The starting design is a 71-residue minibinder with three helices, the first short and rich in phenylalanine. Its target is a cupin domain protein from the Parcubacteria group, possibly one domain of a longer chain. At the outset, the binder has no reliably predicted position on that target. Every structure and binding outcome here comes from computation, not from experiment.

Target sequence: MIHVHSGETPWTERPGYSKKPLVTGDQIGAPGTLVQLLRIRPGEVADSHFHKGCTEVFYFPGEAGEWTVNGQKVHIQTGDVLVIQPGDHHTVRNSGTEDVVYIAFKVNVVEDDYFESKQA

Starting binder sequence: GFFDFFFDLSGEDFEEFAEIVRELTRAMRKAQRDMLENGGFKSEEDQEEFLRALRKFADFFPRMEEEQRQQ

In silico complex, binder last:
Amino acid sequence: MIHVHSGETPWTERPGYSKKPLVTGDQIGAPGTLVQLLRIRPGEVADSHFHKGCTEVFYFPGEAGEWTVNGQKVHIQTGDVLVIQPGDHHTVRNSGTEDVVYIAFKVNVVEDDYFESKQA
Amino acid sequence: GFFDFFFDLSGEDFEEFAEIVRELTRAMRKAQRDMLENGGFKSEEDQEEFLRALRKFADFFPRMEEEQRQQ
Repeated sequence: MIHVHSGETPWTERPGYSKKPLVTGDQIGAPGTLVQLLRIRPGEVADSHFHKGCTEVFYFPGEAGEWTVNGQKVHIQTGDVLVIQPGDHHTVRNSGTEDVVYIAFKVNVVEDDYFESKQA
Repeated sequence: GFFDFFFDLSGEDFEEFAEIVRELTRAMRKAQRDMLENGGFKSEEDQEEFLRALRKFADFFPRMEEEQRQQ
């Protein structure tokens, strides 16, 4: 039996967002997979970035914030899923008054796979 | 918040979630390969498999939220 106590796991703080691992691929027999919670607090911005290896699937149980993918605004409703493929530049801003919390499911996770978007 | 108690899954619920994640993993890997090689899904069947896996993933969370509210 595997039991994850999400409420007892602390958030890890990063510039512009927080994350909390929930399930690793090793726990479920799917190497290179990671499930985590992400939190964007009011006024925070997760800077635009992309990945070369992993694909991300985001599930939004509530407010999703303001998303831009590859320079285009994306309207996201509660209950939606957003798929971010390798090479998709994405950013999210929380201009509201409540935390934005969503699930991030990642596949093909590799080291050193975070790349900042650069203004050219 | 919603996720603070949601992932106190046990036994059968965790195994169900793990199977959903494994199925979505397989579908996502196939989709990524097909996008790189063909610029899209190879068939309507592959597209439906992908969407079905996404639906299972997305439906799991509201169902678990409702079950925990009843406890």

Each round makes one or more replacements in the parent sequence, meaning the best binder so far, and is judged against it.

## Round 1: V21I

V21I, in the binder's second helix, is expected to make little difference. The variant does take up a defined position, with Ile21 against the target's Ile28 and Phe105. These hydrophobic partners suit the slightly larger side chain, but the contact brings no clear predicted gain, and the replacement is not kept.

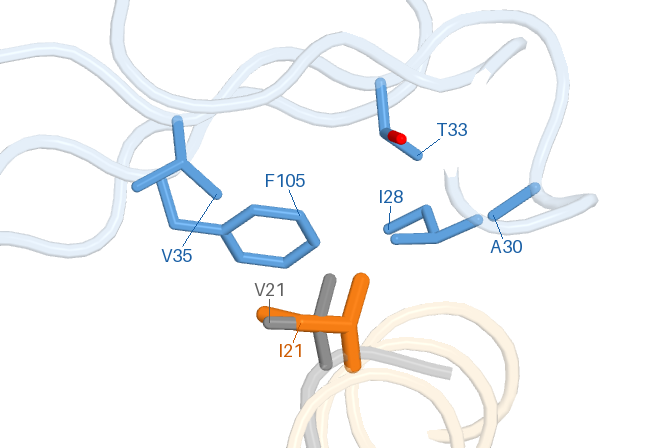
V21I near the target's Ile28, Val35 and Phe105, with the old side chain in gray, the new one in orange and target residues in blue. The close-ups each come from a single predicted structure, whose polar contacts are dashed; the text goes by what most predictions agree on, which may be fewer bonds.

## Round 2: A18G/R29K/F61K

With A18G/R29K/F61K, the binder is predicted to bind more weakly. Neither version has a dependable placement, so contacts cannot explain the loss. Glycine may loosen the second helix, and Lys61 puts a charge in place of an aromatic ring in the third, but the effects cannot be separated.

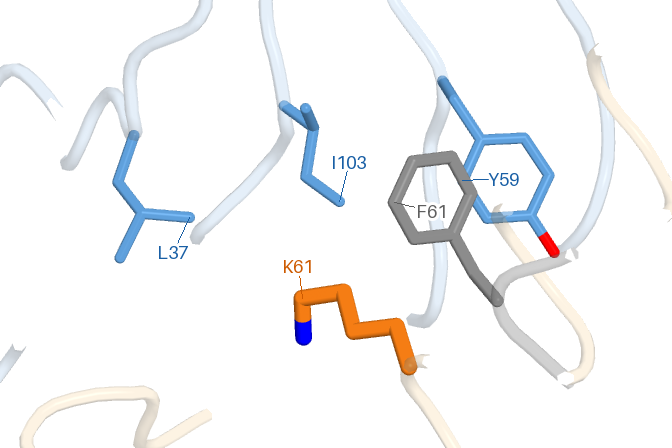
F61K beside the target's Leu37, Tyr59 and Ile103.

## Round 3: F7Q/V21I/A58Y

F7Q/V21I/A58Y changes one residue in each helix and is expected to hurt. The binder's position remains uncertain. Since V21I alone was roughly neutral, suspicion falls on the polar Gln7, the bulky Tyr58 or the combination.

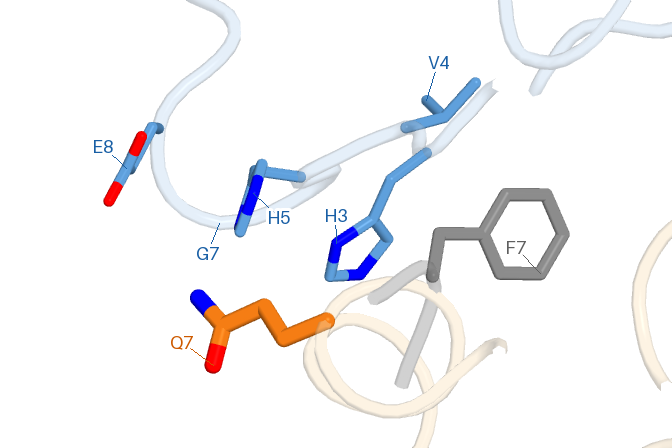
F7Q near the target's His3, Val4 and His5, with the old binder overlaid on the new pose.

## Round 4: F14W

F14W leaves predicted binding about where it was. It enlarges an aromatic side chain early in the second helix, but the binder finds no settled position with either ring. Phenylalanine stays.

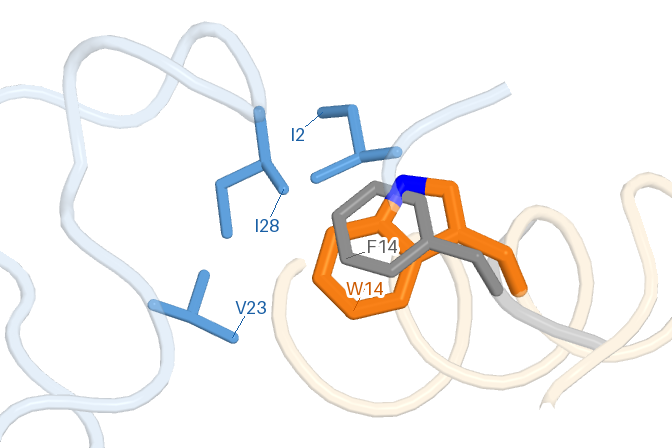
F14W alongside the target's Ile2, Val23 and Ile28.

## Round 5: Q32V

Replacement Q32V is expected to hurt. Valine removes an amide that can form hydrogen bonds and is less favorable in a helix than glutamine. Either could matter, though there are no trustworthy contacts to check against.

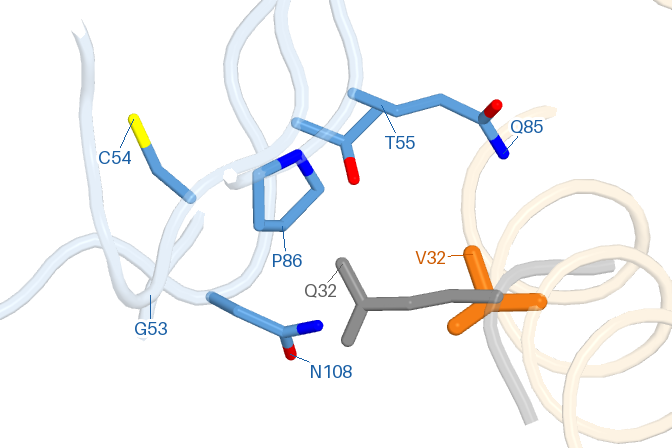
Q32V near the target's Gly53, Thr55 and Asn108.

## Round 6: A58Y

On its own, A58Y is predicted to weaken binding, so it may account for the loss in round 3. A large ring may be hard to accommodate at this point in the third helix, but neither version is placed well enough to show a clash. The starting design is still the parent sequence.

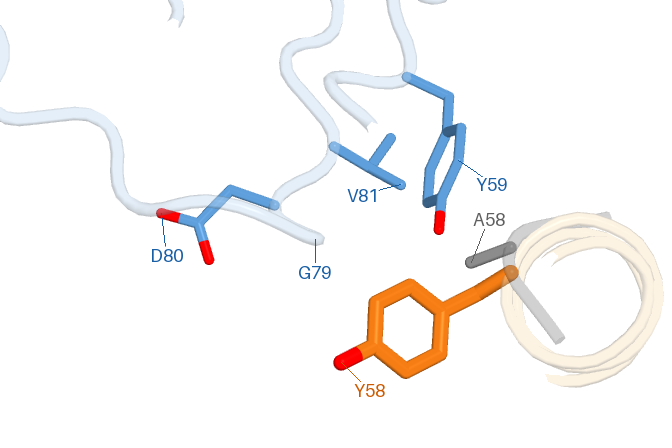
A58Y beside the target's Tyr59, Asp80 and Val81.

## Round 7: Q32N

The Q32N variant is predicted to bind more tightly and becomes the parent sequence. The binder now has a defined position. Its Asn32 forms hydrogen bonds with the target's Thr55, Asn108 and Gly53 backbone, and also rests against Thr55 and Asn108.

Asparagine carries the same amide as glutamine on a side chain one carbon shorter. That reach probably suits this polar patch, and valine, tried in round 5, could offer no such bonds.

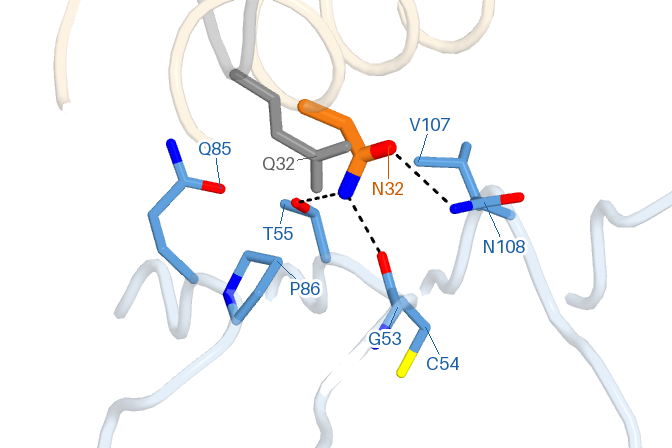
Q32N among the target's Gly53, Thr55 and Asn108.

## Round 8: M28L

M28L is expected to hurt badly. In the parent sequence, Met28 of the second helix lies against the target's Thr55, Val57, Phe105 and Val107, a largely hydrophobic strand surface. With leucine, the binder loses its defined position. Both residues are nonpolar, so shape is the likelier cause: leucine's forked end may fit poorly where the flexible methionine can adapt. Met28 is retained.

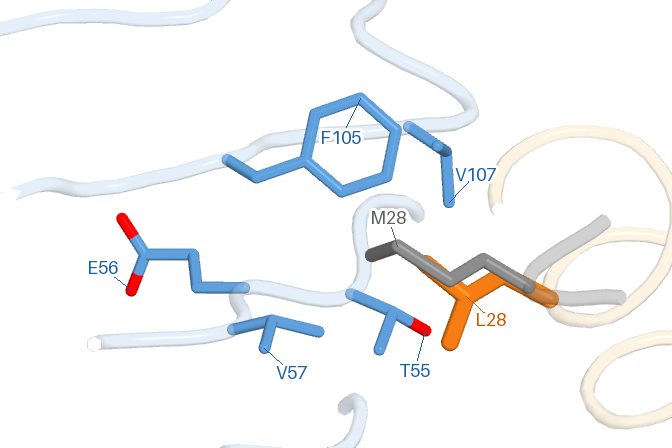
M28L facing the target's Thr55, Val57, Phe105 and Val107.

## Round 9: L36N

Weaker binding is predicted for L36N, which is set aside. The binder's Leu36, late in the second helix, rests on the target's Pro86, whereas the Asn36 variant cannot be placed reliably. A polar amide is probably a poor substitute for leucine against a nonpolar proline ring.

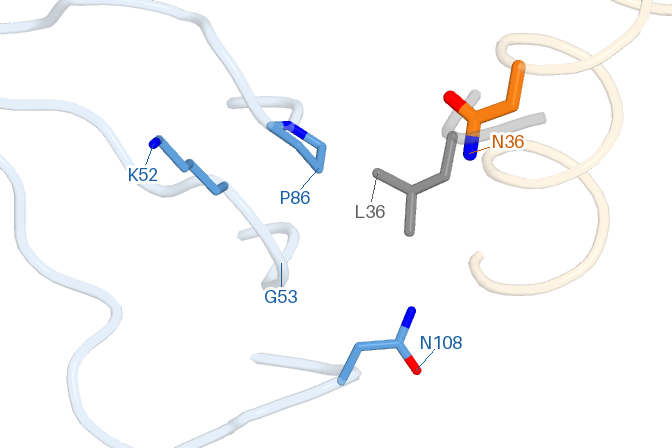
L36N near the target's Lys52, Pro86 and Asn108.

## Round 10: M28I

M28I is expected to help and joins Q32N in the parent sequence. The binder's Ile28 keeps methionine's contacts with the target's Thr55 and Val107, but no longer reaches Val57 or Phe105. Further along the helix, binder Phe14 gains the target's Val23 and Ile28, and binder Phe17 gains Val35.

There are losses too. The binder's Arg29 leaves the target's Ala30, while Asn32 gives up its hydrogen bond to the Gly53 backbone and its packing against Thr55, though it still hydrogen-bonds to Thr55. Isoleucine branches closer to the backbone than leucine does, and this shape may let the helix settle differently, bringing its aromatic residues onto the target.

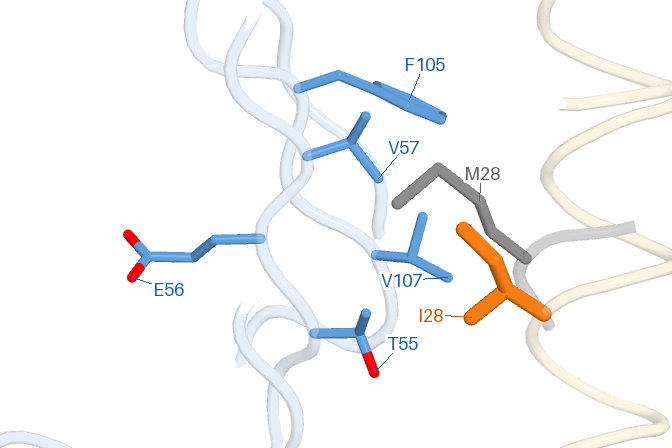
M28I opposite the target's Thr55, Val57, Phe105 and Val107.

## Round 11: F2I

No real change in binding is predicted for F2I. Phe2, in the binder's first helix, lies against the target's Tyr59, Pro61 and Ile103, while Ile2 makes no lasting contact. The ring's packing therefore seems dispensable, but removing it offers no advantage, and the parent sequence stands.

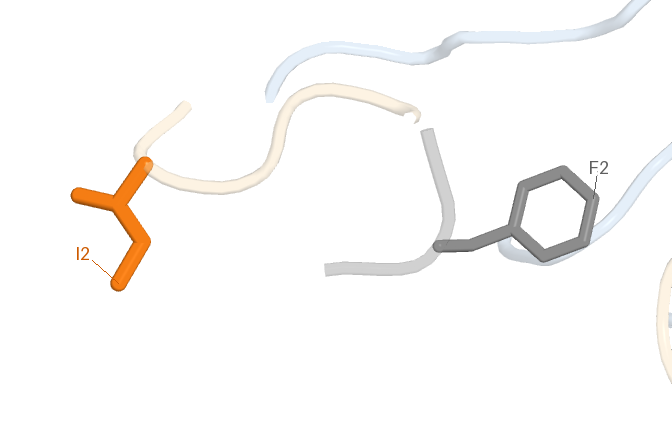
F2I with the old binder overlaid on the new pose and no target residue near enough to draw.

## Round 12: F2V

F2V is likewise expected to neither help nor hurt. The smaller Val2 still meets the target's Pro61 but loses Tyr59 and Ile103. This supports the idea that binder position 2 contributes little, and the replacement is not adopted here.

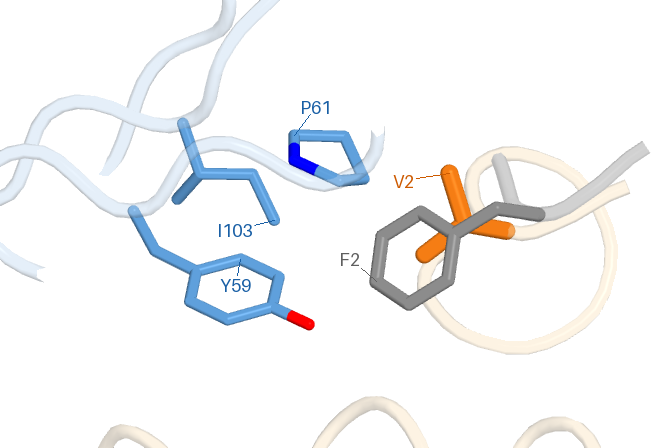
F2V near the target's Tyr59, Pro61 and Ile103.

## Round 13: F14I/T25M/I28W

The F14I/T25M/I28W variant is predicted to bind far more weakly. All three positions are on the second helix and touch the target in the parent sequence. Phe14 meets the target's Ile2, Val23 and Ile28, Thr25 meets Thr33, and the binder's own Ile28 meets Thr55 and Val107. The variant has no settled position. Tryptophan could be too bulky at a site that seems sensitive to shape, but the other two replacements may share the blame.

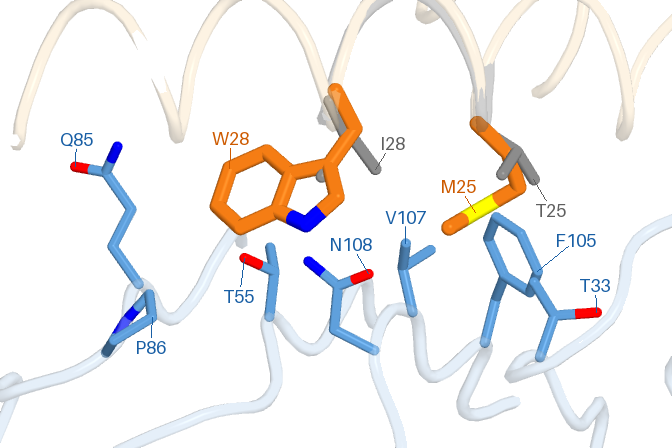
I28W and T25M near the target's Thr33, Thr55 and Val107, with the variant overlaid on the earlier design's pose.

## Round 14: L9Y/F14E/N32G

A large loss in binding is predicted for L9Y/F14E/N32G, and the binder's placement again becomes uncertain. Its Leu9, in a loop, only grazes the target's Ile2, His3 and Val4 in the parent sequence. The other two replacements look more costly: Glu14 brings a charge to the hydrophobic patch that Phe14 covered, and Gly32 has no side chain to bond with the target's Thr55. This round cannot show which matters most.

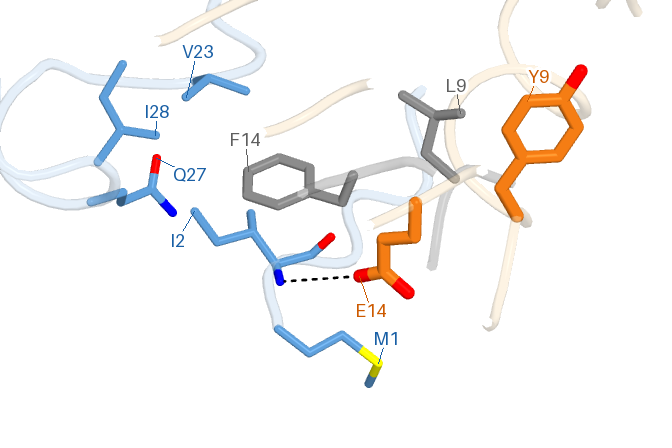
F14E and L9Y near the target's Ile2, Val23 and Ile28.

## Round 15: F61L

F61L is expected to hurt severely and is discarded. Phe61, in the binder's third helix, sits against the target's Tyr59 and Ile103, and with leucine there the binder no longer holds a clear position. Leucine is still hydrophobic, but it is smaller and lacks a flat aromatic face, so it probably covers this surface less well.

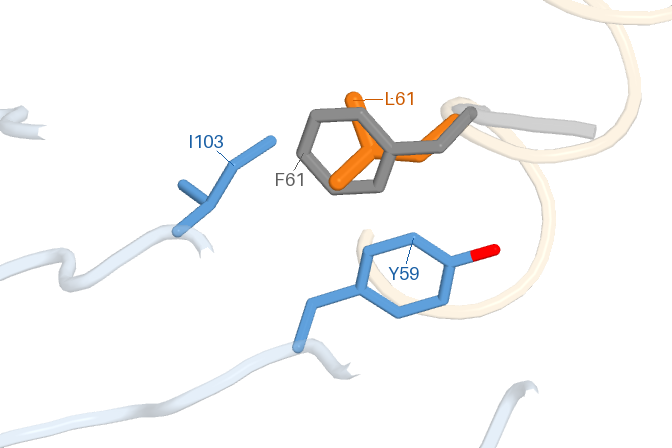
F61L next to the target's Tyr59 and Ile103.

## Round 16: F2V/F5L/V21L

With F2V/F5L/V21L, the binder is predicted to bind much more tightly, and all three replacements enter the parent sequence. Leu21 keeps valine's contacts with the target's Ile28 and Phe105 and extends to Val35. The binder's Leu24 also gains the target's Val57. In the first helix, Val2 gives up the contacts Phe2 had, and position 5 has no persistent contact before or after.

Leucine may fill the hydrophobic space at position 21 better than valine, or than the isoleucine tried on the starting design. F2V alone was neutral, but neither V21L nor F5L is tested singly, so the credit belongs to the set.

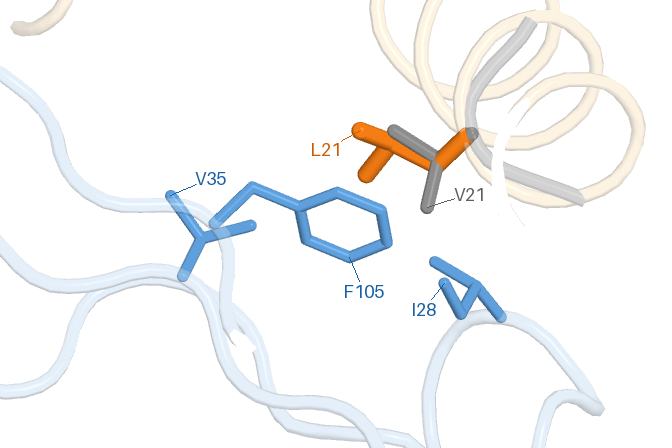
V21L among the target's Ile28, Val35 and Phe105.

## Round 17: F3E/F7D/F61L

F3E/F7D/F61L is expected to hurt. Phe3 and Phe7 only brush the target's N-terminal stretch, and their acidic replacements engage it more. Glu3 forms a salt bridge with the target's Lys20, makes a backbone hydrogen bond to Ser6 and touches Leu37. Asp7 bonds through its backbone to the target's His3, and also bonds to the Ser6 backbone. Leu61 this time keeps the contacts with Tyr59 and Ile103.

Elsewhere, the binder's Val2, Leu54 and Glu65 gain the target's Ile103, Val81 and Tyr59, respectively. However, binder Asp8 loses its hydrogen bond to His3, and Leu24 and Leu54 both leave the target's Val57. The new polar contacts may not repay the lost hydrophobic packing. Round 15 makes F61L a suspect, though it is not isolated here, and the set is dropped.

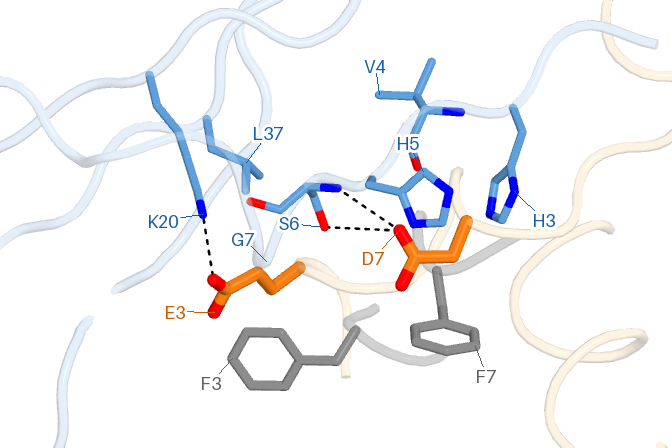
F3E and F7D near the target's His3, Ser6, Lys20 and Leu37.

## Round 18: D8N

Predicted binding hardly moves with D8N. Asp8, in the loop after the first helix, hydrogen-bonds to the target's His3 and rests against it, whereas the uncharged Asn8 only skims it. Meanwhile the binder's Phe7 gains a backbone hydrogen bond to His3, and Phe3 reaches the target's Leu37. These gains may offset the loss, and Asp8 stays.

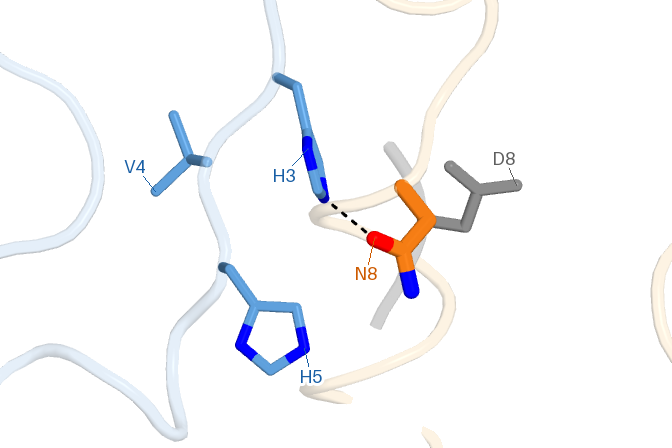
D8N beside the target's His3, Val4 and His5.

## Round 19: F7D

F7D alone is expected to leave binding essentially unchanged and is not carried forward. Asp7 trades phenylalanine's faint contact with the target's His3, Val4 and His5 for a hydrogen bond to the Gly7 backbone, and binder Phe3 gains the target's Leu37. The loss in round 17 therefore more likely comes from F3E, F61L or the combination.

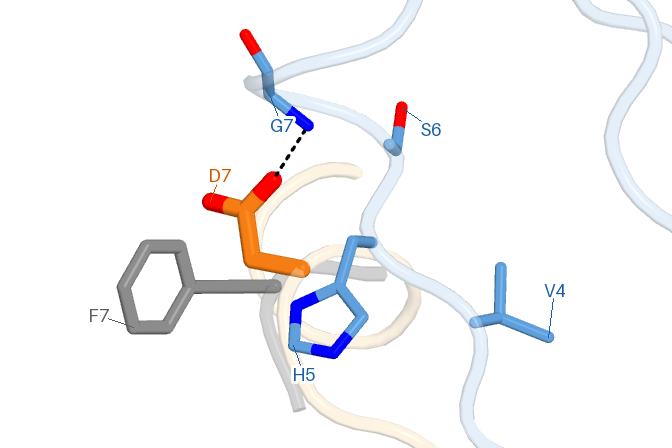
F7D near the target's His5, Ser6 and Gly7.

## The resulting design

The best design is the one from round 16, carrying F2V/F5L/V21L/M28I/Q32N. It is predicted to bind far more tightly than the starting design, and its interface is modelled with confidence.

Final binder sequence: GVFDLFFDLSGEDFEEFAEILRELTRAIRKANRDMLENGGFKSEEDQEEFLRALRKFADFFPRMEEEQRQQ

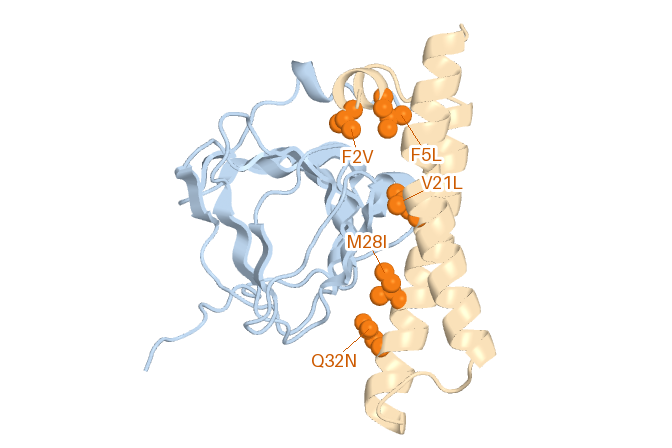
The whole final complex, with the target in pale blue, the binder in pale orange and side chains that differ from the start as orange spheres.

## What this target wants from a binder

The predictions favor a helix that lays well-fitted hydrophobic side chains across the target's strands. On the binder's second helix, Phe14 covers the target's Ile2, Val23 and Ile28, and Phe17 meets Val35. Leu21 reaches the target's Ile28, Val35 and Phe105, while Leu24 meets Val57 and Phe105. Binder position 28, against Thr55 and Val107, appears particularly selective: isoleucine is preferred to methionine, and leucine is strongly disfavored.

Polar contacts border this surface. Position 32 favors the short amide of asparagine, bonded to the target's Thr55, over glutamine or valine. The binder's Arg22 bonds to the backbone of target Ile28, and Arg29 to the Pro31 backbone and Asn108, although neither arginine is tested alone.

The third helix adds more hydrophobic cover, with Leu54 on the target's Val57 and Val83, Phe57 on Val57 and Phe105, and Ala58 and Phe61 on Tyr59. The predictions favor an aromatic ring at binder position 61, a small residue at 58 and a nonpolar one at 36. They argue against leucine at 61, tyrosine at 58, asparagine at 36 and, less certainly, a charge at 14 or great bulk at 28. Binder positions 2, 7 and 8 tolerate the single replacements tried, and extra polar contacts near the target's N-terminus bring no predicted gain.